# Mutating a minibinder against a RidA family protein

A glycine just past the end of an alanine-rich helix was the landmark of this site on the target, a RidA family protein from Betaproteobacteria. With no side chain to cover it, its backbone lay open to a binding partner.

Target sequence: MTSATIVRTNQKKNYSDSVEHNGVVYLRGCTPDDRSGDLADQTRQVLAGLDALLAAAGTSKSALLSATIYLRDIDEREKMNQLWSEWVDSNNVPARATVGVSGLGTSDCRIEISVTAAKLG

Starting minibinder, 94 residues long: GLREELEELVGGDELSEEVLRSLLERYSAEELVEVLAEVLRRQGREYPEEAFRAFSVAMASPSFSPEAKVRIALAFLKGLRERARRKAAERAAR

This is the structural model for those sequences.
Amino acid sequence: MTSATIVRTNQKKNYSDSVEHNGVVYLRGCTPDDRSGDLADQTRQVLAGLDALLAAAGTSKSALLSATIYLRDIDEREKMNQLWSEWVDSNNVPARATVGVSGLGTSDCRIEISVTAAKLG
Amino acid sequence: GLREELEELVGGDELSEEVLRSLLERYSAEELVEVLAEVLRRQGREYPEEAFRAFSVAMASPSFSPEAKVRIALAFLKGLRERARRKAAERAAR
């Protein structure tokens, strides 16, 4: 059986925006651009950023397979959940984990989300 | 006009961030998305409808600064180009 081609899109020095292999799209971690706001503001940015990353990879949130949500403060999980529930495709929810972490890329970053999705078409 | 400039950007040798930034300074993100959809249709470029809708939602989002929208649009166009390159390679391998 021939190995499927690995496709990397928008490659940077240390990561790619997306990597495709065997019908699965792996996205880079998505963090907020403007970290001056509270968790809700940062979550809205990250969810919109996931829409943008998925689109650039030729897929959408209806094809999500897995999501890992990293929170600087796990006690804010329910506030994040409120926004997630409004955003996610309720007919196509991914396998999800939510974990509290001691740090993210900068001290003012409250949330990061990493997802995988199925390739469309 | 916007259509002609987008056609040149999409069909050119390199995706110019400066041209895209200039377009988004002169036209709304919504206009860019609408005209881009027309350009892709005219060029016979298939792209998953749900993926294009997700791009449209992102470009309309108040969560993004104008500079972020330039980056989002650039990333989307790079994805379009990679998808076209892959389909051409698949046809050549047959």
């Amino acid at each position: 059986m021939t190995s499927a081609t690995i496709v990397r899109t928008n490659q940077k020095k240390n990561y790619s925006d997306s990597v495709e292999h065997n019908g699965v799209v792996y996205l880079r971690g998505c963090t907020p651009d403007d970290r001056s706001g509270d968790l809700a503001d940062q979550t809205r940015q990250v969810l919109a950023g996931l829409d943008a990353l998925l689109a650039a990879a030729g897929t959408s949130k209806s094809a999500l397979l897995s999501a890992t949500i990293y929170l600087r403060d796990i006690d804010e999980r329910e506030k994040m959940n409120q926004l997630w529930s409004e955003w996610v495709d309720s007919n196509n929810v991914p396998a999800r984990a939510t974990v509290g972490v001691s740090g993210l890329g900068t001290s003012d970053c409250r949330i990061e989300i990493s997802v995988t999705a199925a390739k469309l078409g | 006009g916007l259509r002609e400039e987008l056609e040149e950007l999409v069909g050119g040798d390199e995706l110019s961030e400066e041209v895209l930034r200039s377009l988004l300074e002169r036209y709304s993100a919504e206009e860019l998305v609408e005209v881009l959809a027309e350009v892709l249709r005219r060029q016979g470029r298939e792209y998953p409808e749900e993926a294009f809708r997700a791009f449209s939602v992102a470009m309309a989002s108040p969560s993004f600064s104008p500079e972020a929208k330039v980056r989002i649009a650039l990333a989307f166009l790079k994805g379009l180009r990679e998808r076209a390159r892959r389909k051409a390679a698949e046809r050549a391998a047959r």

All structures and binding outcomes described here came from a model, and none was measured.

In the starting complex, the binder's fourth and fifth helices lay against the target helix carrying A48, A52 and A55. The fourth also reached the landmark glycine, G58, and the loop after it, while the fifth extended toward target V7 and N10. Each mutant was made from, and compared with, the best design so far, called the working design.

1. The mutation A to P at position 51 came out behind in the prediction. In the binder's fourth helix, alanine had rested against target G58 and T59. Proline kept those contacts and added target A55, and binder E50 settled against target S60, but binder Y47 lost its hydrogen bond and packing with G58. Proline constrains the backbone and may have displaced the preceding loop. Alanine stayed.

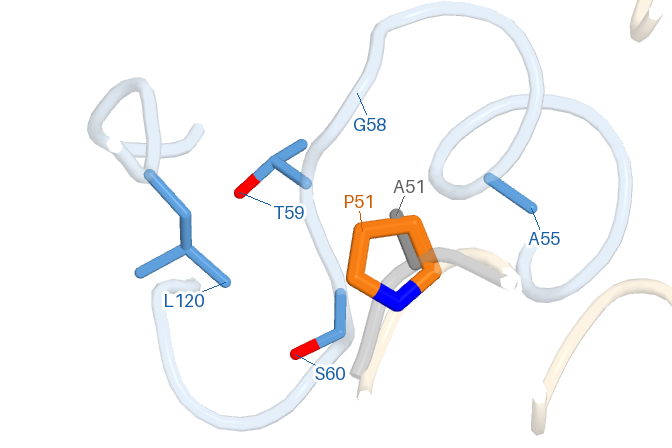
A to P at binder position 51, with the old side chain in gray, the new one in orange, and target A55, G58, T59, S60 and L120 in blue. The close-ups each come from a single predicted structure, whose polar contacts are dashed; a bond that most other predictions lack is treated as absent in the text.

2. With G to L at position 79, predicted affinity decreased sharply. This glycine in the fifth helix had only grazed target T9 and A56, and the leucine mutant could not be placed reliably on the target. The likely reason was lack of room, since a glycine with few contacts can still be what lets a helix approach closely.

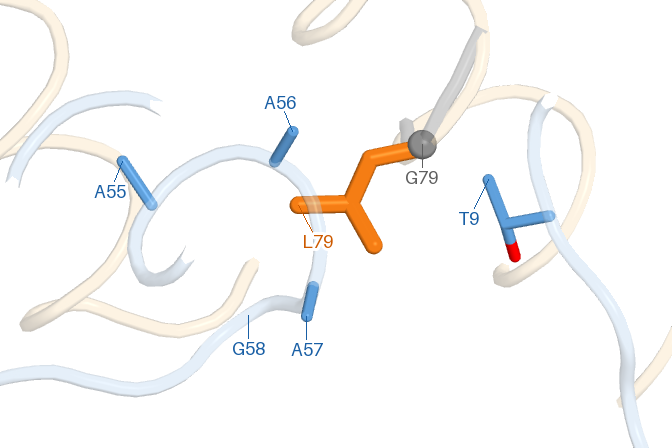
G to L at position 79, overlaid on the working design's pose, near target T9, A56 and G58.

3. Changing S to N at position 63 left predicted affinity essentially unchanged. Serine in this binder loop had touched target Q45, and asparagine reached R44 as well. Both small polar side chains appeared to suit this polar end of the target helix, but the added contact brought no clear benefit, so serine was retained.

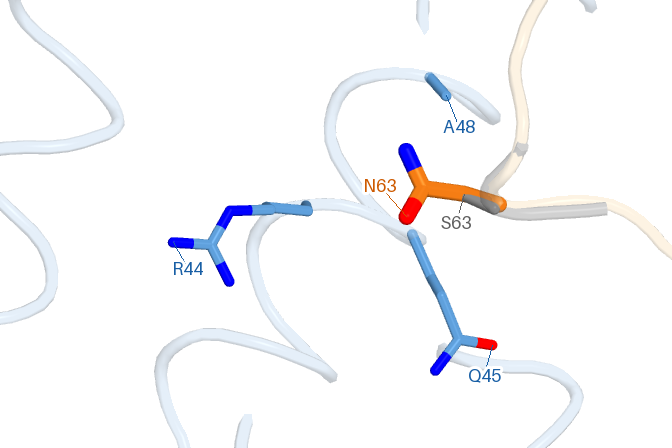
S to N at position 63, beside target R44, Q45 and A48.

4. The mutant carrying E to R at position 50 scored far below the working design. From the fourth helix, glutamate had formed hydrogen bonds with target S60 and S62, whereas arginine yielded no trustworthy complex. A carboxylate accepts hydrogen bonds readily, and a longer, positively charged donor probably could not take its place.

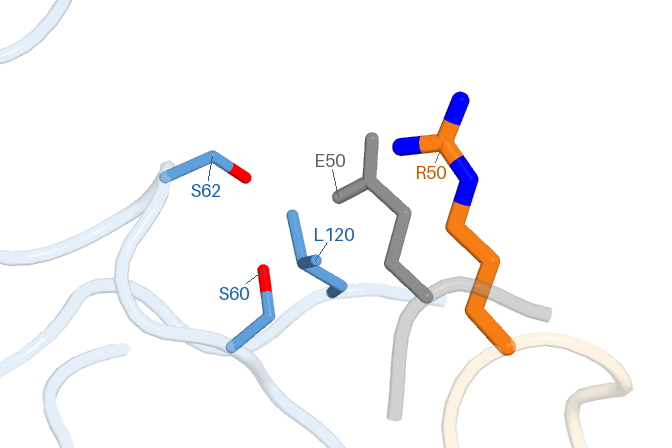
E to R at position 50, with target S60, S62 and L120.

5. After E to Y at position 50, the modelled interface deteriorated severely. Again, no dependable binding arrangement emerged. Tyrosine can form hydrogen bonds, but its hydroxyl sits at the end of a bulky, rigid ring. Together with the arginine result, this suggested that target S60 and S62 favored the shape and charge of glutamate, which stayed.

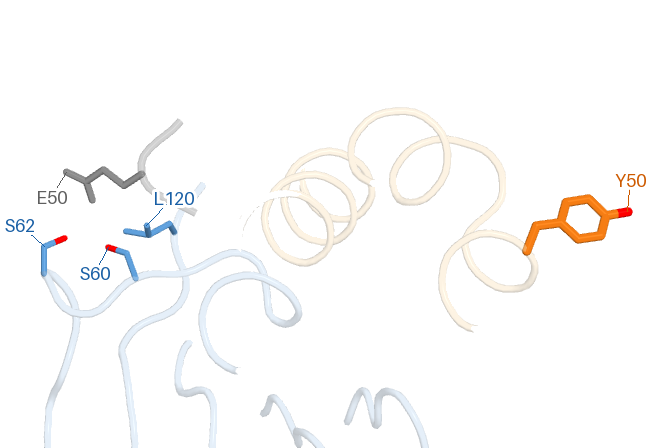
E to Y at position 50, overlaid on the working design's pose, near target S60, S62 and L120.

6. Mutating Y to H at position 47 put the design far behind in the prediction. This loop tyrosine had lain against target G58 and formed hydrogen bonds to the backbone of A55 and G58. The histidine mutant's placement was uncertain. Its shorter side chain may have fallen short of the target or altered the binder's loop, and the contacts could not distinguish these possibilities.

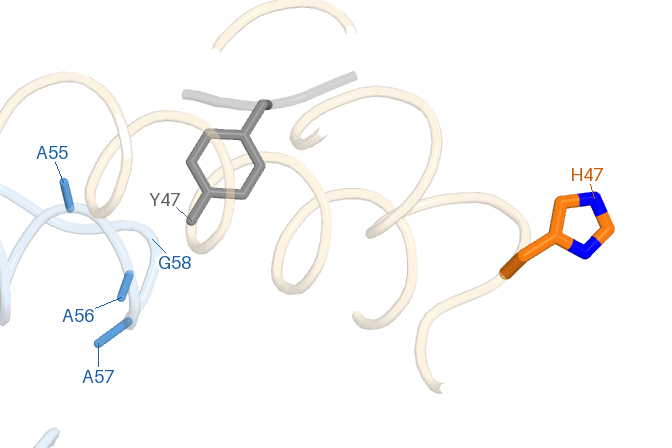
Y to H at position 47, overlaid on the working design's pose, along target A55 through G58.

7. For E to D at position 82, there was a large decrease in predicted affinity. Glutamate in the fifth helix had leaned on target V7, and the model found no convincing fit with aspartate. Because the charge was the same, the cause may have been aspartate's shorter reach or its weaker tendency to form a helix.

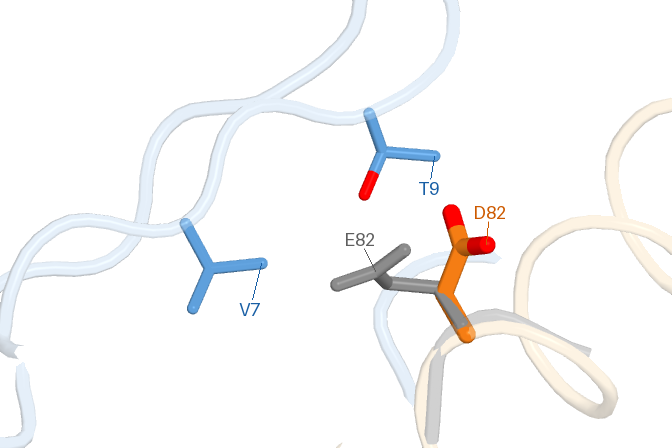
E to D at position 82, facing target V7 and T9.

8. The mutation F to Y at position 76 scored far below the working design. Phenylalanine in the fifth helix had covered target A55, a nonpolar ring against a methyl group. With tyrosine, the binding mode became uncertain. The added hydroxyl plausibly lacked either space or a hydrogen-bonding partner.

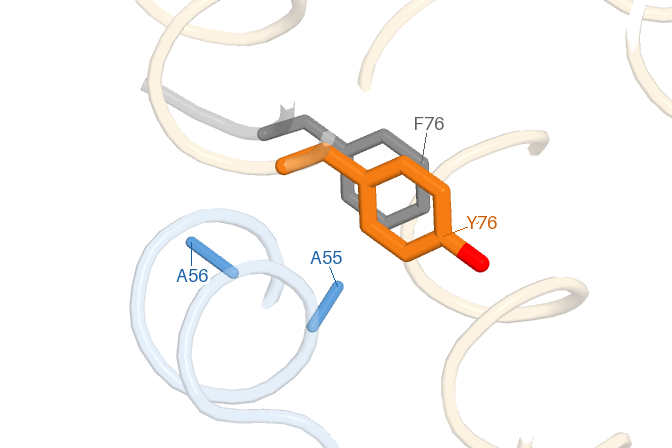
F to Y at position 76, next to target A55 and A56.

9. The modelled interface deteriorated greatly with S to M at position 61. Serine in this binder loop had only brushed target A48, yet the methionine mutant had no reliable placement. So light a contact did not explain the result, though a long side chain might have crowded the target helix or reshaped the loop.

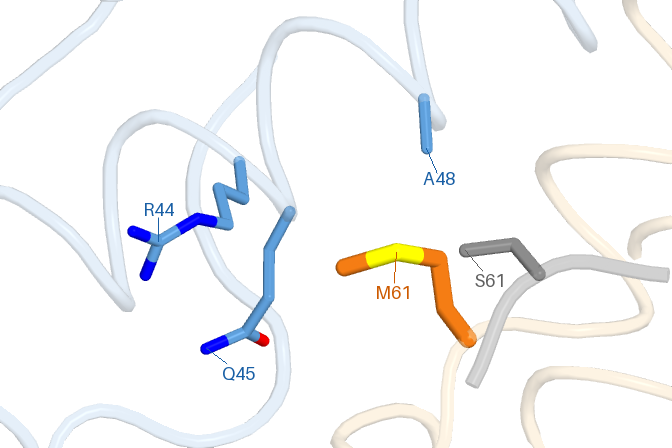
S to M at position 61, near target R44, Q45 and A48.

10. The mutant with G to I at position 79 came out far behind in the prediction. Like leucine, isoleucine gave no credible complex when it replaced the glycine facing target T9 and A56. That both shapes failed supported the inference that bulk itself was the problem. The starting sequence remained the working design.

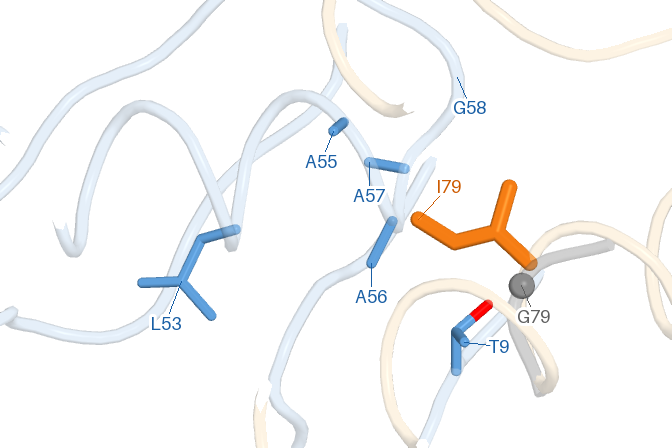
G to I at position 79, overlaid on the working design's pose, near target T9, L53 and A56.

11. With K to S at position 78, predicted affinity increased. Lysine in the fifth helix had formed a hydrogen bond with target N10, which serine scarcely reached. Elsewhere, binder R83 gained a hydrogen bond to the backbone of target A56 and contact with G58, while binder Y47 lost its hold on A55 and G58. The smaller side chain may have let the binder settle differently, and those Y47 contacts were evidently dispensable in this arrangement. This mutant became the working design.

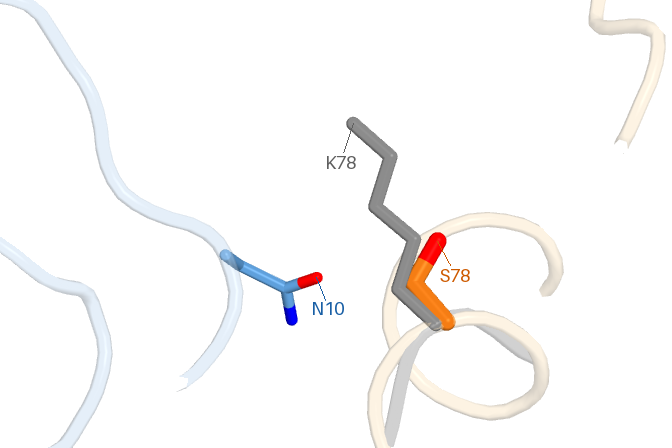
K to S at position 78, beside target N10.

12. The mutant carrying F to I at position 64 scored above the working design. Phenylalanine in this binder loop had lain across target A48 and G49. Isoleucine touched only A48, but neighboring binder S63 gained contact with target R44. A more compact hydrophobic side chain perhaps let the loop fit the helix better. The mutation was carried forward alongside S78.

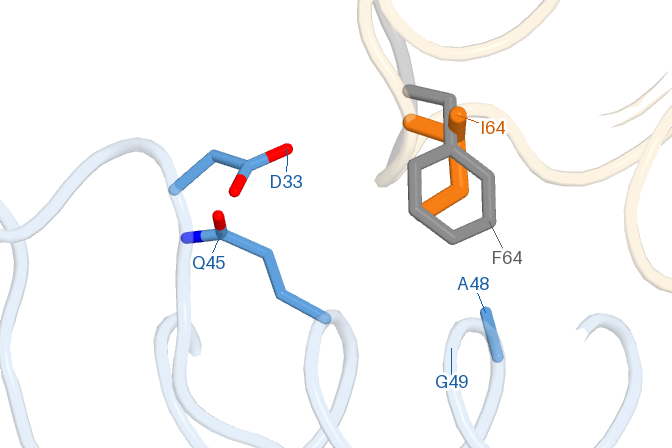
F to I at position 64, with target D33, Q45, A48 and G49.

13. On changing R to A at position 86, the modelled interface improved. Arginine in the fifth helix had touched target V7 and formed a salt bridge with E20, but it also sat near the positive charge of target K119. Alanine kept only the V7 contact. Meanwhile, binder S78 and the backbone of A75 gained hydrogen bonds to target N10, and binder E82 met target T9. Relief from repulsion and bulk may have outweighed the lost salt bridge. A86 joined the working design.

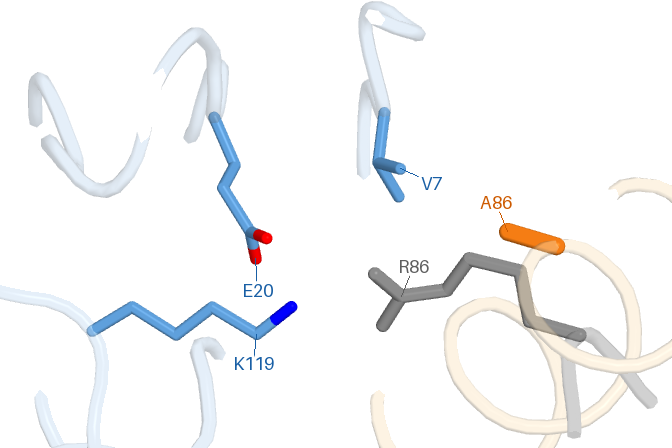
R to A at position 86, among target V7, E20 and K119.

14. Predicted affinity decreased steeply with F to G at position 55. This phenylalanine in the fourth helix had made only glancing contact with target A55, too little to explain why the mutant lacked a dependable fit. The ring may have supported the binder's own fold, and glycine would also tend to loosen the helix. Phenylalanine was kept.

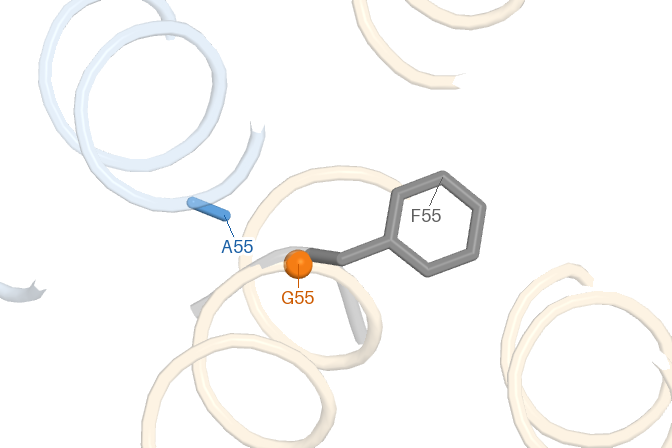
F to G at binder position 55, near target A55.

15. The mutation A to G at position 86 came out far behind in the prediction. Alanine had rested on target V7, and without its methyl group the model could not settle on a complex. Glycine probably sacrificed both that nonpolar contact and some stability of the helix.

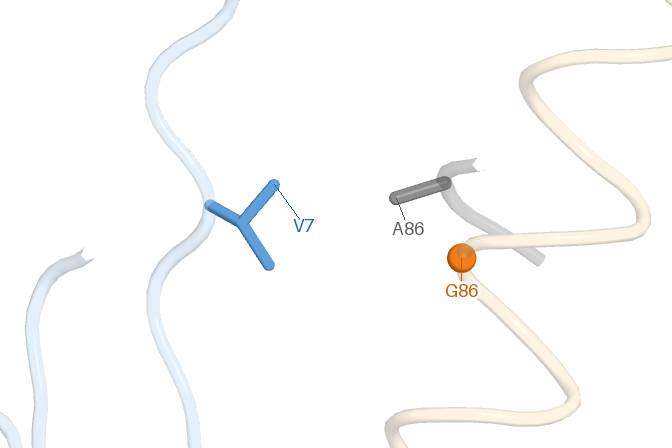
A to G at position 86, opposite target V7.

16. The mutant with A to M at position 86 scored far below the working design. Methionine still touched target V7, but binder A75 and S78 lost their hydrogen bonds to target N10, and binder A58 lost contact with target D51. Those hydrogen bonds had also been absent with arginine, suggesting that long side chains here kept the fifth helix from seating well. Alanine stayed.

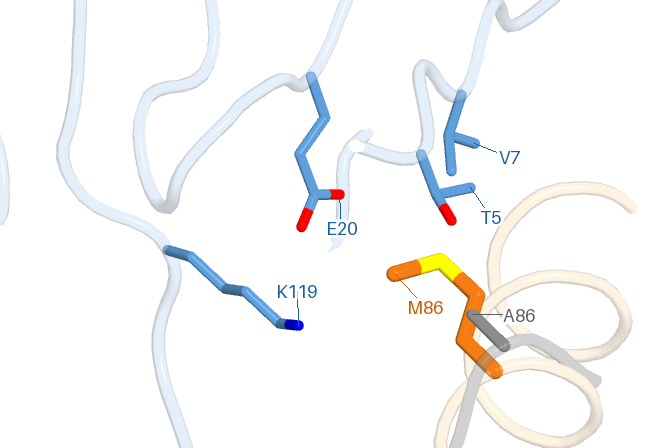
A to M at position 86, with the earlier binder overlaid on the mutant's pose, near target T5, V7, E20 and K119.

The best design overall combined K to S at position 78, F to I at position 64 and R to A at position 86. It came out far ahead of the starting design in the prediction, and its interface was modelled with confidence.

Final sequence: GLREELEELVGGDELSEEVLRSLLERYSAEELVEVLAEVLRRQGREYPEEAFRAFSVAMASPSISPEAKVRIALAFLSGLRERARAKAAERAAR

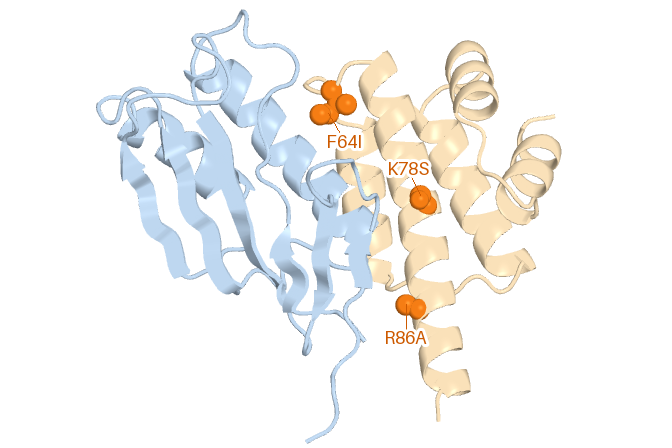
The whole final complex, with the target in pale blue, the binder in pale orange and the side chains that differ from the start as orange spheres.

Against the target's alanine-rich helix and its adjoining loop, the predictions favored a close-fitting, mostly nonpolar binder face. Alanines at positions 51, 54 and 58 lay beside the larger I64, I72 and F76, which covered target A48, A52 and A55. Polar contacts surrounded this patch: binder E50 with target S60 and S62, binder R71 with target D33, and binder R83 with the backbone of target A56. Toward the target's N-terminal segment, the favored fifth helix carried a small serine at 78 for N10, glycine at 79, glutamate at 82 for T9 and N10, and alanine at 86 for V7, with E90 reaching target T5.

The predictions disfavored bulk at binder positions 61 and 79, proline at 51, an added hydroxyl at 76, a shorter acid at 82, and arginine or tyrosine at 50. Glycine at 55 also fared poorly, as did histidine at 47 in the starting design. At position 86, they favored a methyl group over both the long side chains tried and no side chain at all.